# Designing a nanobody against a YciI-related domain

A phenylalanine in a short helix marks one end of this site on a YciI-related domain-containing protein from Hyphomicrobiales. A longer helix, rich in charged residues, runs through the rest. All structures and binding outcomes here come from computation, not measurement.

Target: MAGNDGPRETTAPTIFHCRLIPPRPDFAFTLTEEERELMGRHADYLRGKLAEGTMILAGPVADPAGPWGLLILRVGSEAEARAVTDGDPVSNSGRGFRYEILPLISAIL

Starting nanobody: EVQLVESGGGLVQAGGSLRLSCVASGINLRNRRMAWYRQPPGNERDWVATIIFDMTKEADSVKGRFTVSRDNAKNTLYLQMNSLEPEDTATYYCWDNINTIWGQGTLVTVSS

Here is the predicted structure of the unmutated complex.
Amino acid sequence: MAGNDGPRETTAPTIFHCRLIPPRPDFAFTLTEEERELMGRHADYLRGKLAEGTMILAGPVADPAGPWGLLILRVGSEAEARAVTDGDPVSNSGRGFRYEILPLISAIL
Amino acid sequence: EVQLVESGGGLVQAGGSLRLSCVASGINLRNRRMAWYRQPPGNERDWVATIIFDMTKEADSVKGRFTVSRDNAKNTLYLQMNSLEPEDTATYYCWDNINTIWGQGTLVTVSS
């Protein structure tokens, strides 16, 4: 990681795998109108993070046990990753979405 | 411009069958999450069926009677509706989640 004083000397992780777990396994298949609208706001939020360079990539994963959302974030700490996922409209919806956040040990980009 | 155009609706007797089509232009339907919804007269729009890749799921109210499928070569989404009942009367819409667009709808009327 790098800072204003030149190259960063820390080994703290800067890439985070974030798994967005929907409120039910069949969520992606069974969206209500309100859920469709919420997912639109979620997508707009993520497009903003992509444009900022905070997020490298996002997309729904076609898991046979139920699709879930993948986010790959480039931030300076787990606390920053948590701030990004907490800012997602789905996290503030009260509908039972959860994020699991794990650092990548290494990344090939 | 992205457009979805539904067709295949009409008047059908109870117990009959129809196949609805949704032709997409401006986007490629391959592997996309696509869905069918219906709006009965005077009611809200209800989910009917969804396809993601080759995985499909249909609403309980149409289980065993309706099947969603897609033909990638024709860039077309289908809804096969069998054993139609009067409560299936509705305007049917296809929907693309990524572009958040609906088709114009196609009316299905099931008479007893």

Numbering is sequential along each chain, not by an antibody scheme. Substitutions are always in the nanobody, and each candidate is compared with the parent, the best design so far.

## CDR3 and the neighboring loops

The first candidate combines p.Asn97Leu and p.Asn99Asp in CDR3, and predicted affinity increases. The starting nanobody cannot be placed reliably on the target, whereas now Leu97 brushes target Met39, a suitable greasy partner. Asp99 makes no consistent contact. Their contributions cannot be separated, and both are carried forward.

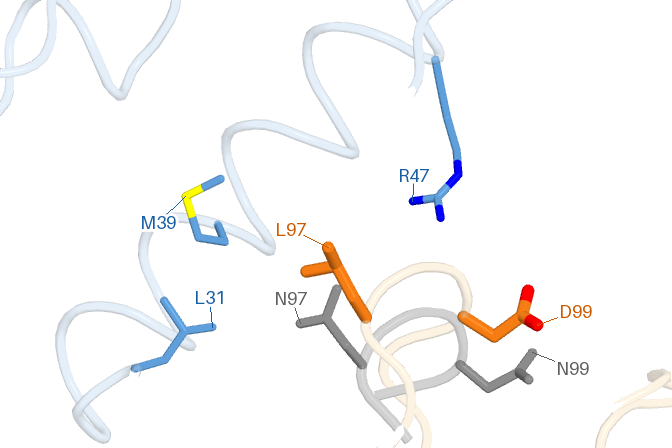
Substitutions p.Asn97Leu and p.Asn99Asp with target Leu31, Met39 and Arg47; in close-ups, old side chains are gray, new ones orange and target residues blue. Here and below, any dashes link polar atoms that lie close in one sampled model; only those that persist from model to model count as bonds in the text.

With p.Arg33His in CDR1 plus p.Thr50Phe and p.Lys57Thr in CDR2, predicted affinity decreases. In the parent, Arg33 and Thr50 hydrogen-bond to the backbone of target Ala28 and Phe29 respectively, while Lys57 lies against target Asp26, Phe29 and Thr30. The candidate has no dependable binding mode, so the parent stays.

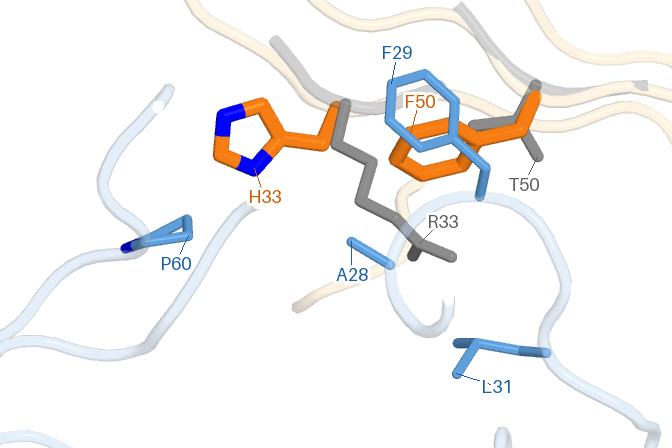
Substitutions p.Arg33His and p.Thr50Phe, overlaid on the parent's pose, with target Ala28, Phe29 and Leu31.

Back in CDR3, p.Thr100Asn brings a large increase in predicted affinity. Threonine only grazes target Gly40. Asparagine settles against Gly40 and Asp44, hydrogen-bonding to the glycine's backbone and to the aspartate. Glycine leaves the helix backbone accessible, which probably suits an amide that reaches slightly farther. Nanobody Asp99 also gains a salt bridge to target Arg47, and Leu97 sits more firmly on Met39. This becomes the parent.

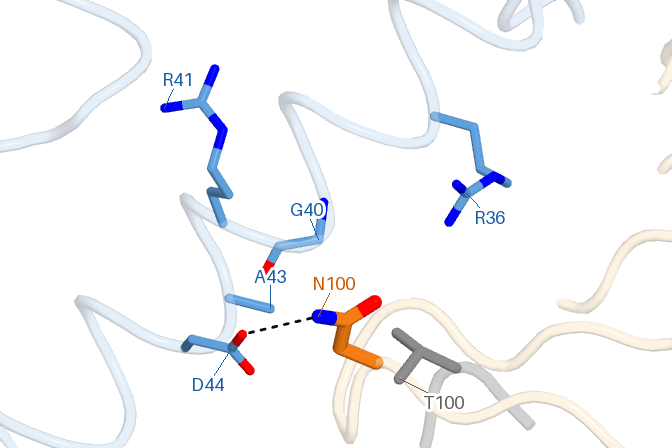
Substitution p.Thr100Asn with target Arg36, Gly40 and Asp44.

## CDR2 and target Phe29

Predicted affinity drops sharply with p.Ile52Leu. Isoleucine nestles against target Ala28 and Phe29; leucine keeps Phe29 but trades Ala28 for Pro67. The two are isomers, so branching pattern seems to matter here, and Ile52 stays.

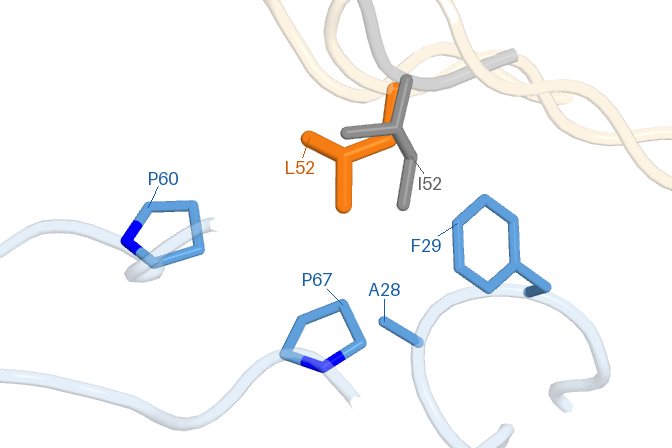
Substitution p.Ile52Leu with target Ala28, Phe29 and Pro67.

Pairing p.Thr50Arg with p.Ile98Met also decreases predicted affinity steeply. The parent's Thr50 sits against target Phe29, and Ile98 hydrogen-bonds through its backbone to target Arg47. The candidate cannot be positioned with confidence. Arginine may be too long for the threonine's space, though the methionine could contribute.

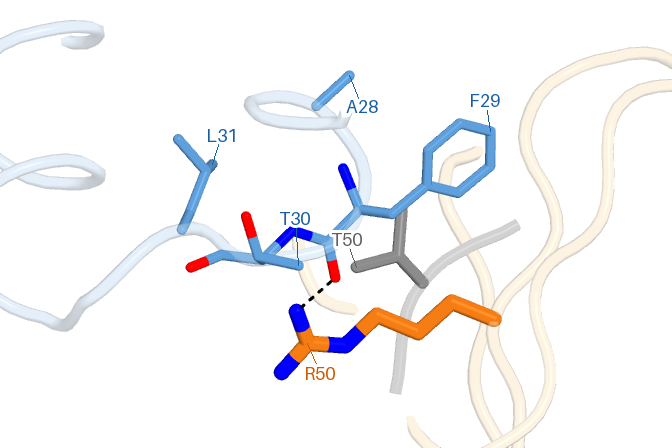
Substitution p.Thr50Arg with target Ala28, Phe29 and Thr30.

## Between the target's helices

For p.Leu97Tyr, the result is a decrease in predicted affinity. The ring contacts target Leu31 in place of Met39. Nanobody Tyr37, Arg45 and Trp95 lose contacts, while Arg33, Lys57 and Asn100 gain others, suggesting that the extra bulk shifts the interface. Leu97 is retained.

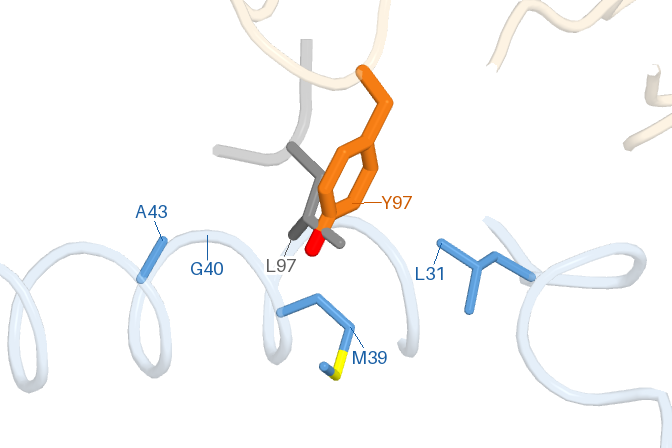
Substitution p.Leu97Tyr with target Leu31 and Met39.

Predicted affinity likewise decreases with p.Arg33Val. Arginine reaches the backbone of target Ala28 and rests against Leu31, but valine only skims Ala28 and Pro60. Nanobody Leu97 also loses its contact with Met39. Valine is probably too short for this position.

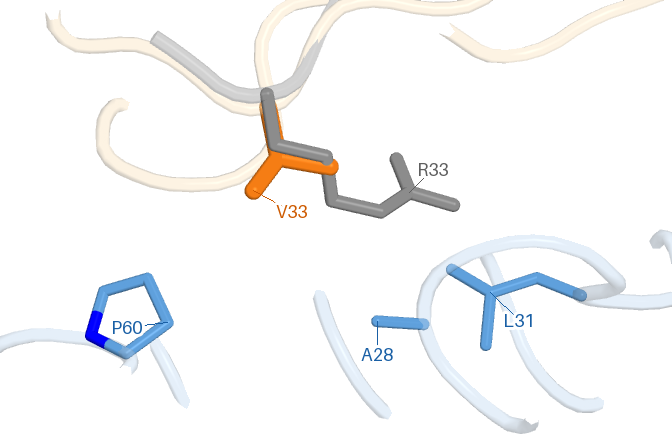
Substitution p.Arg33Val with target Ala28, Leu31 and Pro60.

## Across the three loops

Together, p.Thr50Ala, p.Lys57Asp and p.Ile98Arg cause a large decrease in predicted affinity. No reliable complex emerges. Alanine lacks the hydroxyl of Thr50, aspartate replaces a lysine salt-bridged to target Asp26, and arginine brings positive charge near target Arg47. Any of these could be responsible.

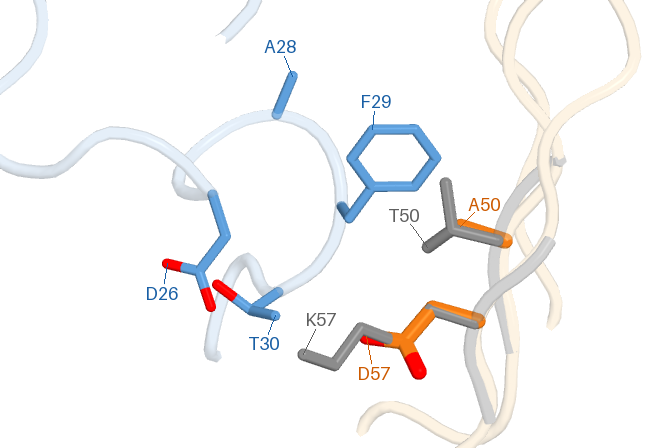
Substitutions p.Lys57Asp and p.Thr50Ala, overlaid on the parent's pose, with target Asp26, Phe29 and Thr30.

The next candidate carries p.Arg33Gly, p.Leu97Thr and p.Ile98Phe, and its predicted affinity falls a long way. Its placement is uncertain too. Glycine removes the side chain that reaches target Ala28 and Leu31, threonine offers Met39 less nonpolar surface, and phenylalanine adds bulk near Arg47. The individual costs are unknown.

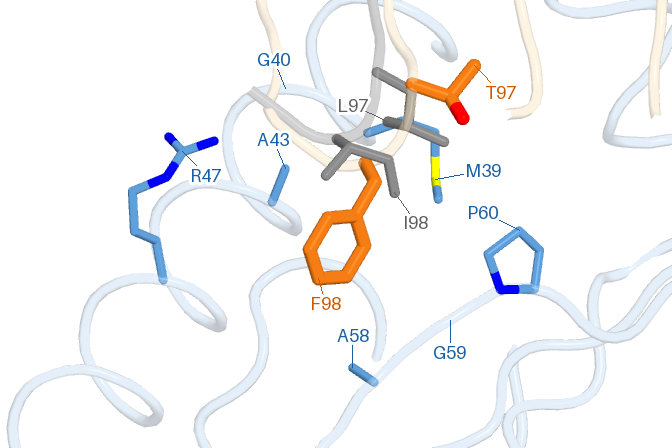
Substitutions p.Ile98Phe and p.Leu97Thr with target Met39, Arg47 and Pro60.

A marked decrease in predicted affinity follows p.Ile52Ser, p.Met55Phe and p.Leu97Val. In the parent, Ile52 and Met55 both touch target Phe29 and Leu97 touches Met39; here the binding mode is unresolved. Shrinking two hydrophobic contacts at once is a plausible cause, but the added ring may also matter.

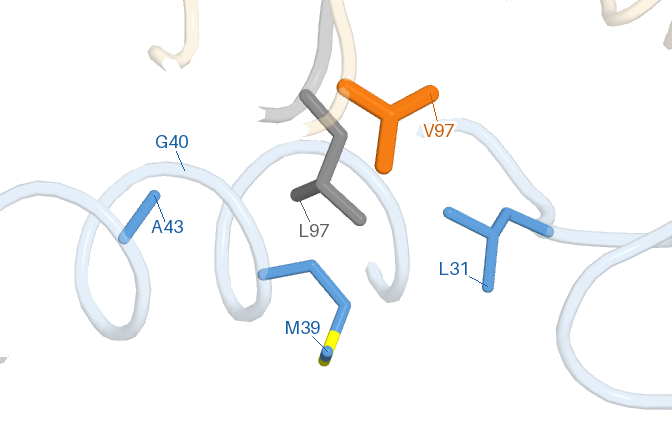
Substitution p.Leu97Val, overlaid on the parent's pose, with target Leu31 and Met39.

Combining p.Arg33Gln, p.Leu97Gln and p.Ile98Pro decreases predicted affinity greatly. Gln33 makes only glancing contact with target Ala28 and Pro60, and Gln97 leaves Met39 to brush Leu31. Proline, which constrains the backbone, loses the hydrogen bond to target Arg47. Nanobody Met55 picks up target Ala62, but Asn100 loses both its hydrogen bonds, hinting that CDR3 is displaced. The parent remains the p.Thr100Asn design.

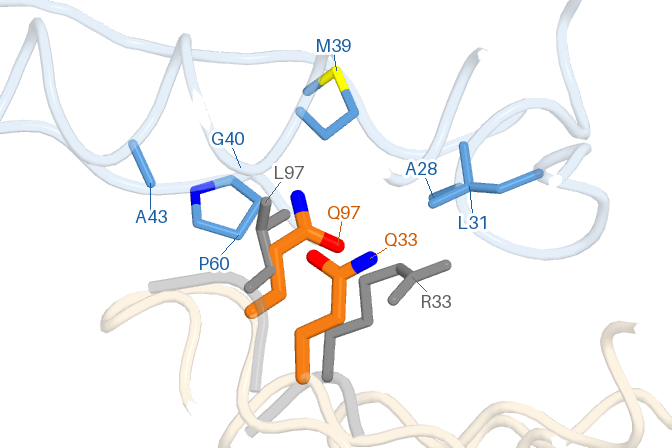
Substitutions p.Leu97Gln and p.Arg33Gln with target Ala28, Leu31, Met39 and Pro60.

## Around target Phe29, Pro60 and Arg47

In CDR2, p.Met55Gln increases predicted affinity. Both side chains lie against target Phe29, so the contacts do not explain the gain. Glutamine has a similar length and may be more comfortable if partly exposed to water. It is carried forward.

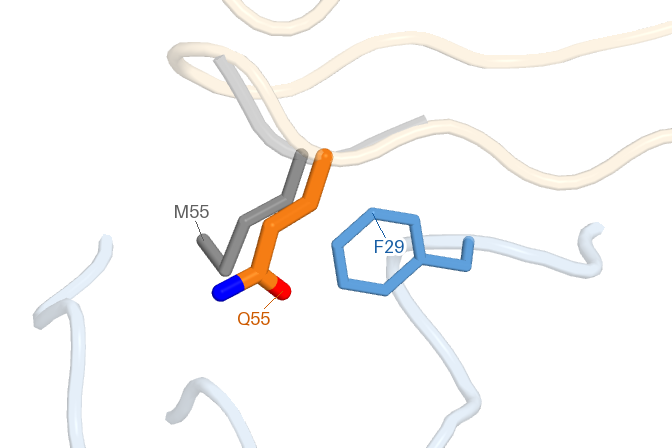
Substitution p.Met55Gln with target Phe29.

Predicted affinity is essentially unchanged by p.Ile98Leu. Either residue hydrogen-bonds to target Arg47 through its backbone, which may explain why a swap so costly at position 52 is tolerated here. The parent keeps Ile98.

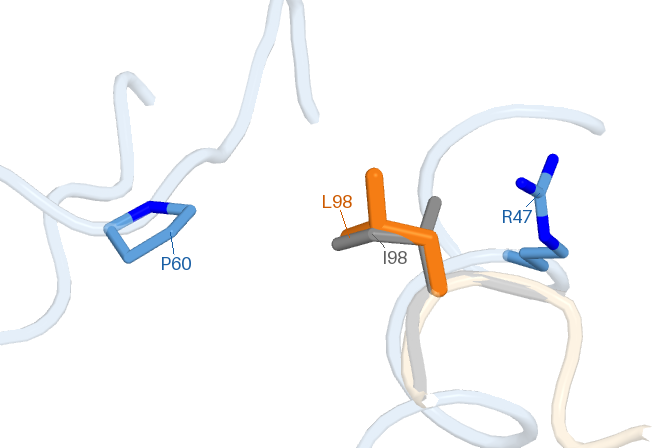
Substitution p.Ile98Leu with target Arg47 and Pro60.

When p.Leu29Tyr and p.Arg33Trp in CDR1 accompany p.Ile98Leu, predicted affinity increases. In this parent Arg33 simply rests against target Ala28, whereas the broad tryptophan ring covers both Ala28 and Pro60. Nanobody position 29 makes no consistent contact before or after, and Leu98 keeps the backbone bond to target Arg47.

The gain comes despite lost framework contacts from nanobody Tyr37, Arg45 and Trp47. Since p.Ile98Leu alone is neutral, tryptophan is a likely contributor, but an indirect effect of Tyr29 cannot be excluded. All three enter the parent.

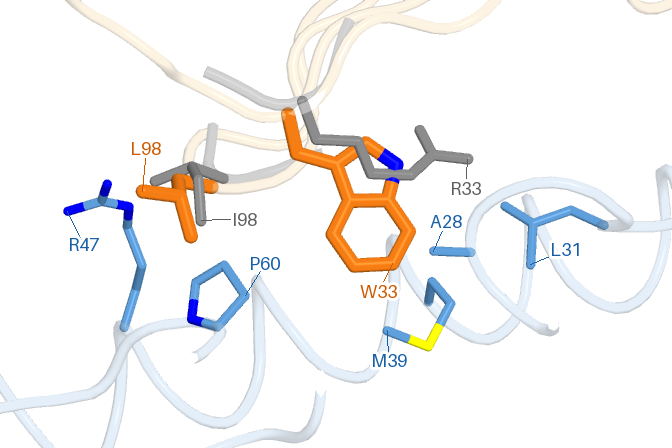
Substitutions p.Arg33Trp and p.Ile98Leu with target Ala28, Arg47 and Pro60.

The trio p.Thr56Ser, p.Lys57Ile and p.Leu98Ile gives a steep decrease in predicted affinity. Ser56 loses threonine's light contact with target Phe29, while Ile57 still touches the ring but carries no charge. Ile98 meets target Pro60 and lacks the bond to Arg47. Isoleucine makes that bond in earlier parents, so its loss may reflect the surrounding changes.

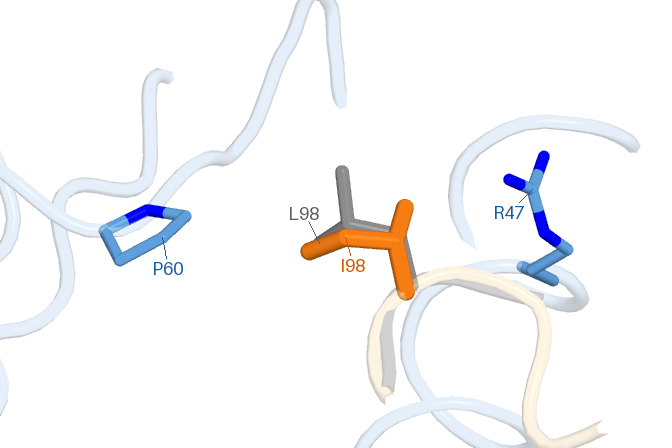
Substitution p.Leu98Ile with target Arg47 and Pro60.

With p.Leu98Lys alone, predicted affinity decreases substantially. The backbone bond to target Arg47 survives, and nanobody Arg32 no longer sits close to that like charge, so the contacts do not account for the loss. Repulsion between lysine and Arg47 is a reasonable guess, consistent with the earlier Arg98 candidate.

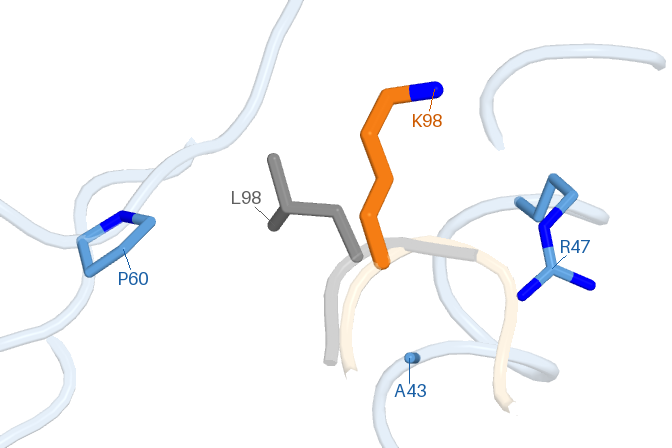
Substitution p.Leu98Lys with target Ala43, Arg47 and Pro60.

## The whole interface

The best design carries p.Leu29Tyr, p.Arg33Trp, p.Met55Gln, p.Asn97Leu, p.Ile98Leu, p.Asn99Asp and p.Thr100Asn. Its predicted affinity is far above that of the start, and its interface is confidently modelled.

Final nanobody: EVQLVESGGGLVQAGGSLRLSCVASGINYRNRWMAWYRQPPGNERDWVATIIFDQTKEADSVKGRFTVSRDNAKNTLYLQMNSLEPEDTATYYCWDLLDNIWGQGTLVTVSS

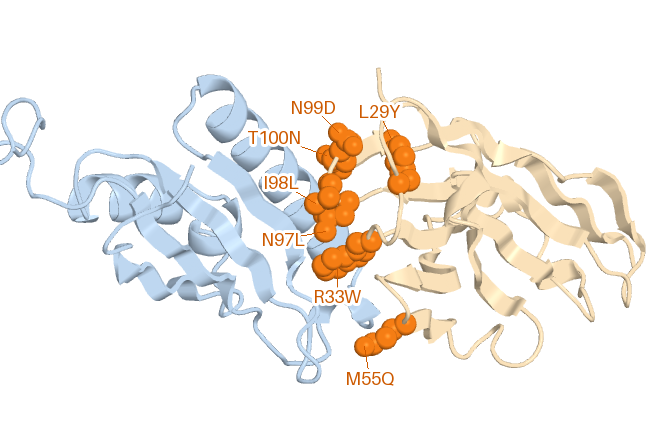
The final complex, with the target pale blue, the nanobody pale orange and side chains that differ from the start as orange spheres.

The predictions favor surrounding target Phe29 with nanobody Thr50, Ile52, Gln55 and Lys57. Beside them, a large side chain such as Trp33 covers target Ala28 and Pro60, and Phe53 meets Ala62.

Along the longer helix, they favor a medium aliphatic residue, Leu97, against target Met39 and an amide, Asn100, at Gly40 and Asp44. Target Arg47 takes a salt bridge from Asp99 and a backbone hydrogen bond from an uncharged residue such as Leu98. Framework Tyr37 and Trp102, with CDR3 Trp95, rest against target Arg36.

In the nanobody, the predictions argue against leucine at 52, a short side chain at 33, tyrosine at 97 and positive charge at 98. Replacing Thr50 or Lys57 also looks risky, though that evidence comes only from combined substitutions.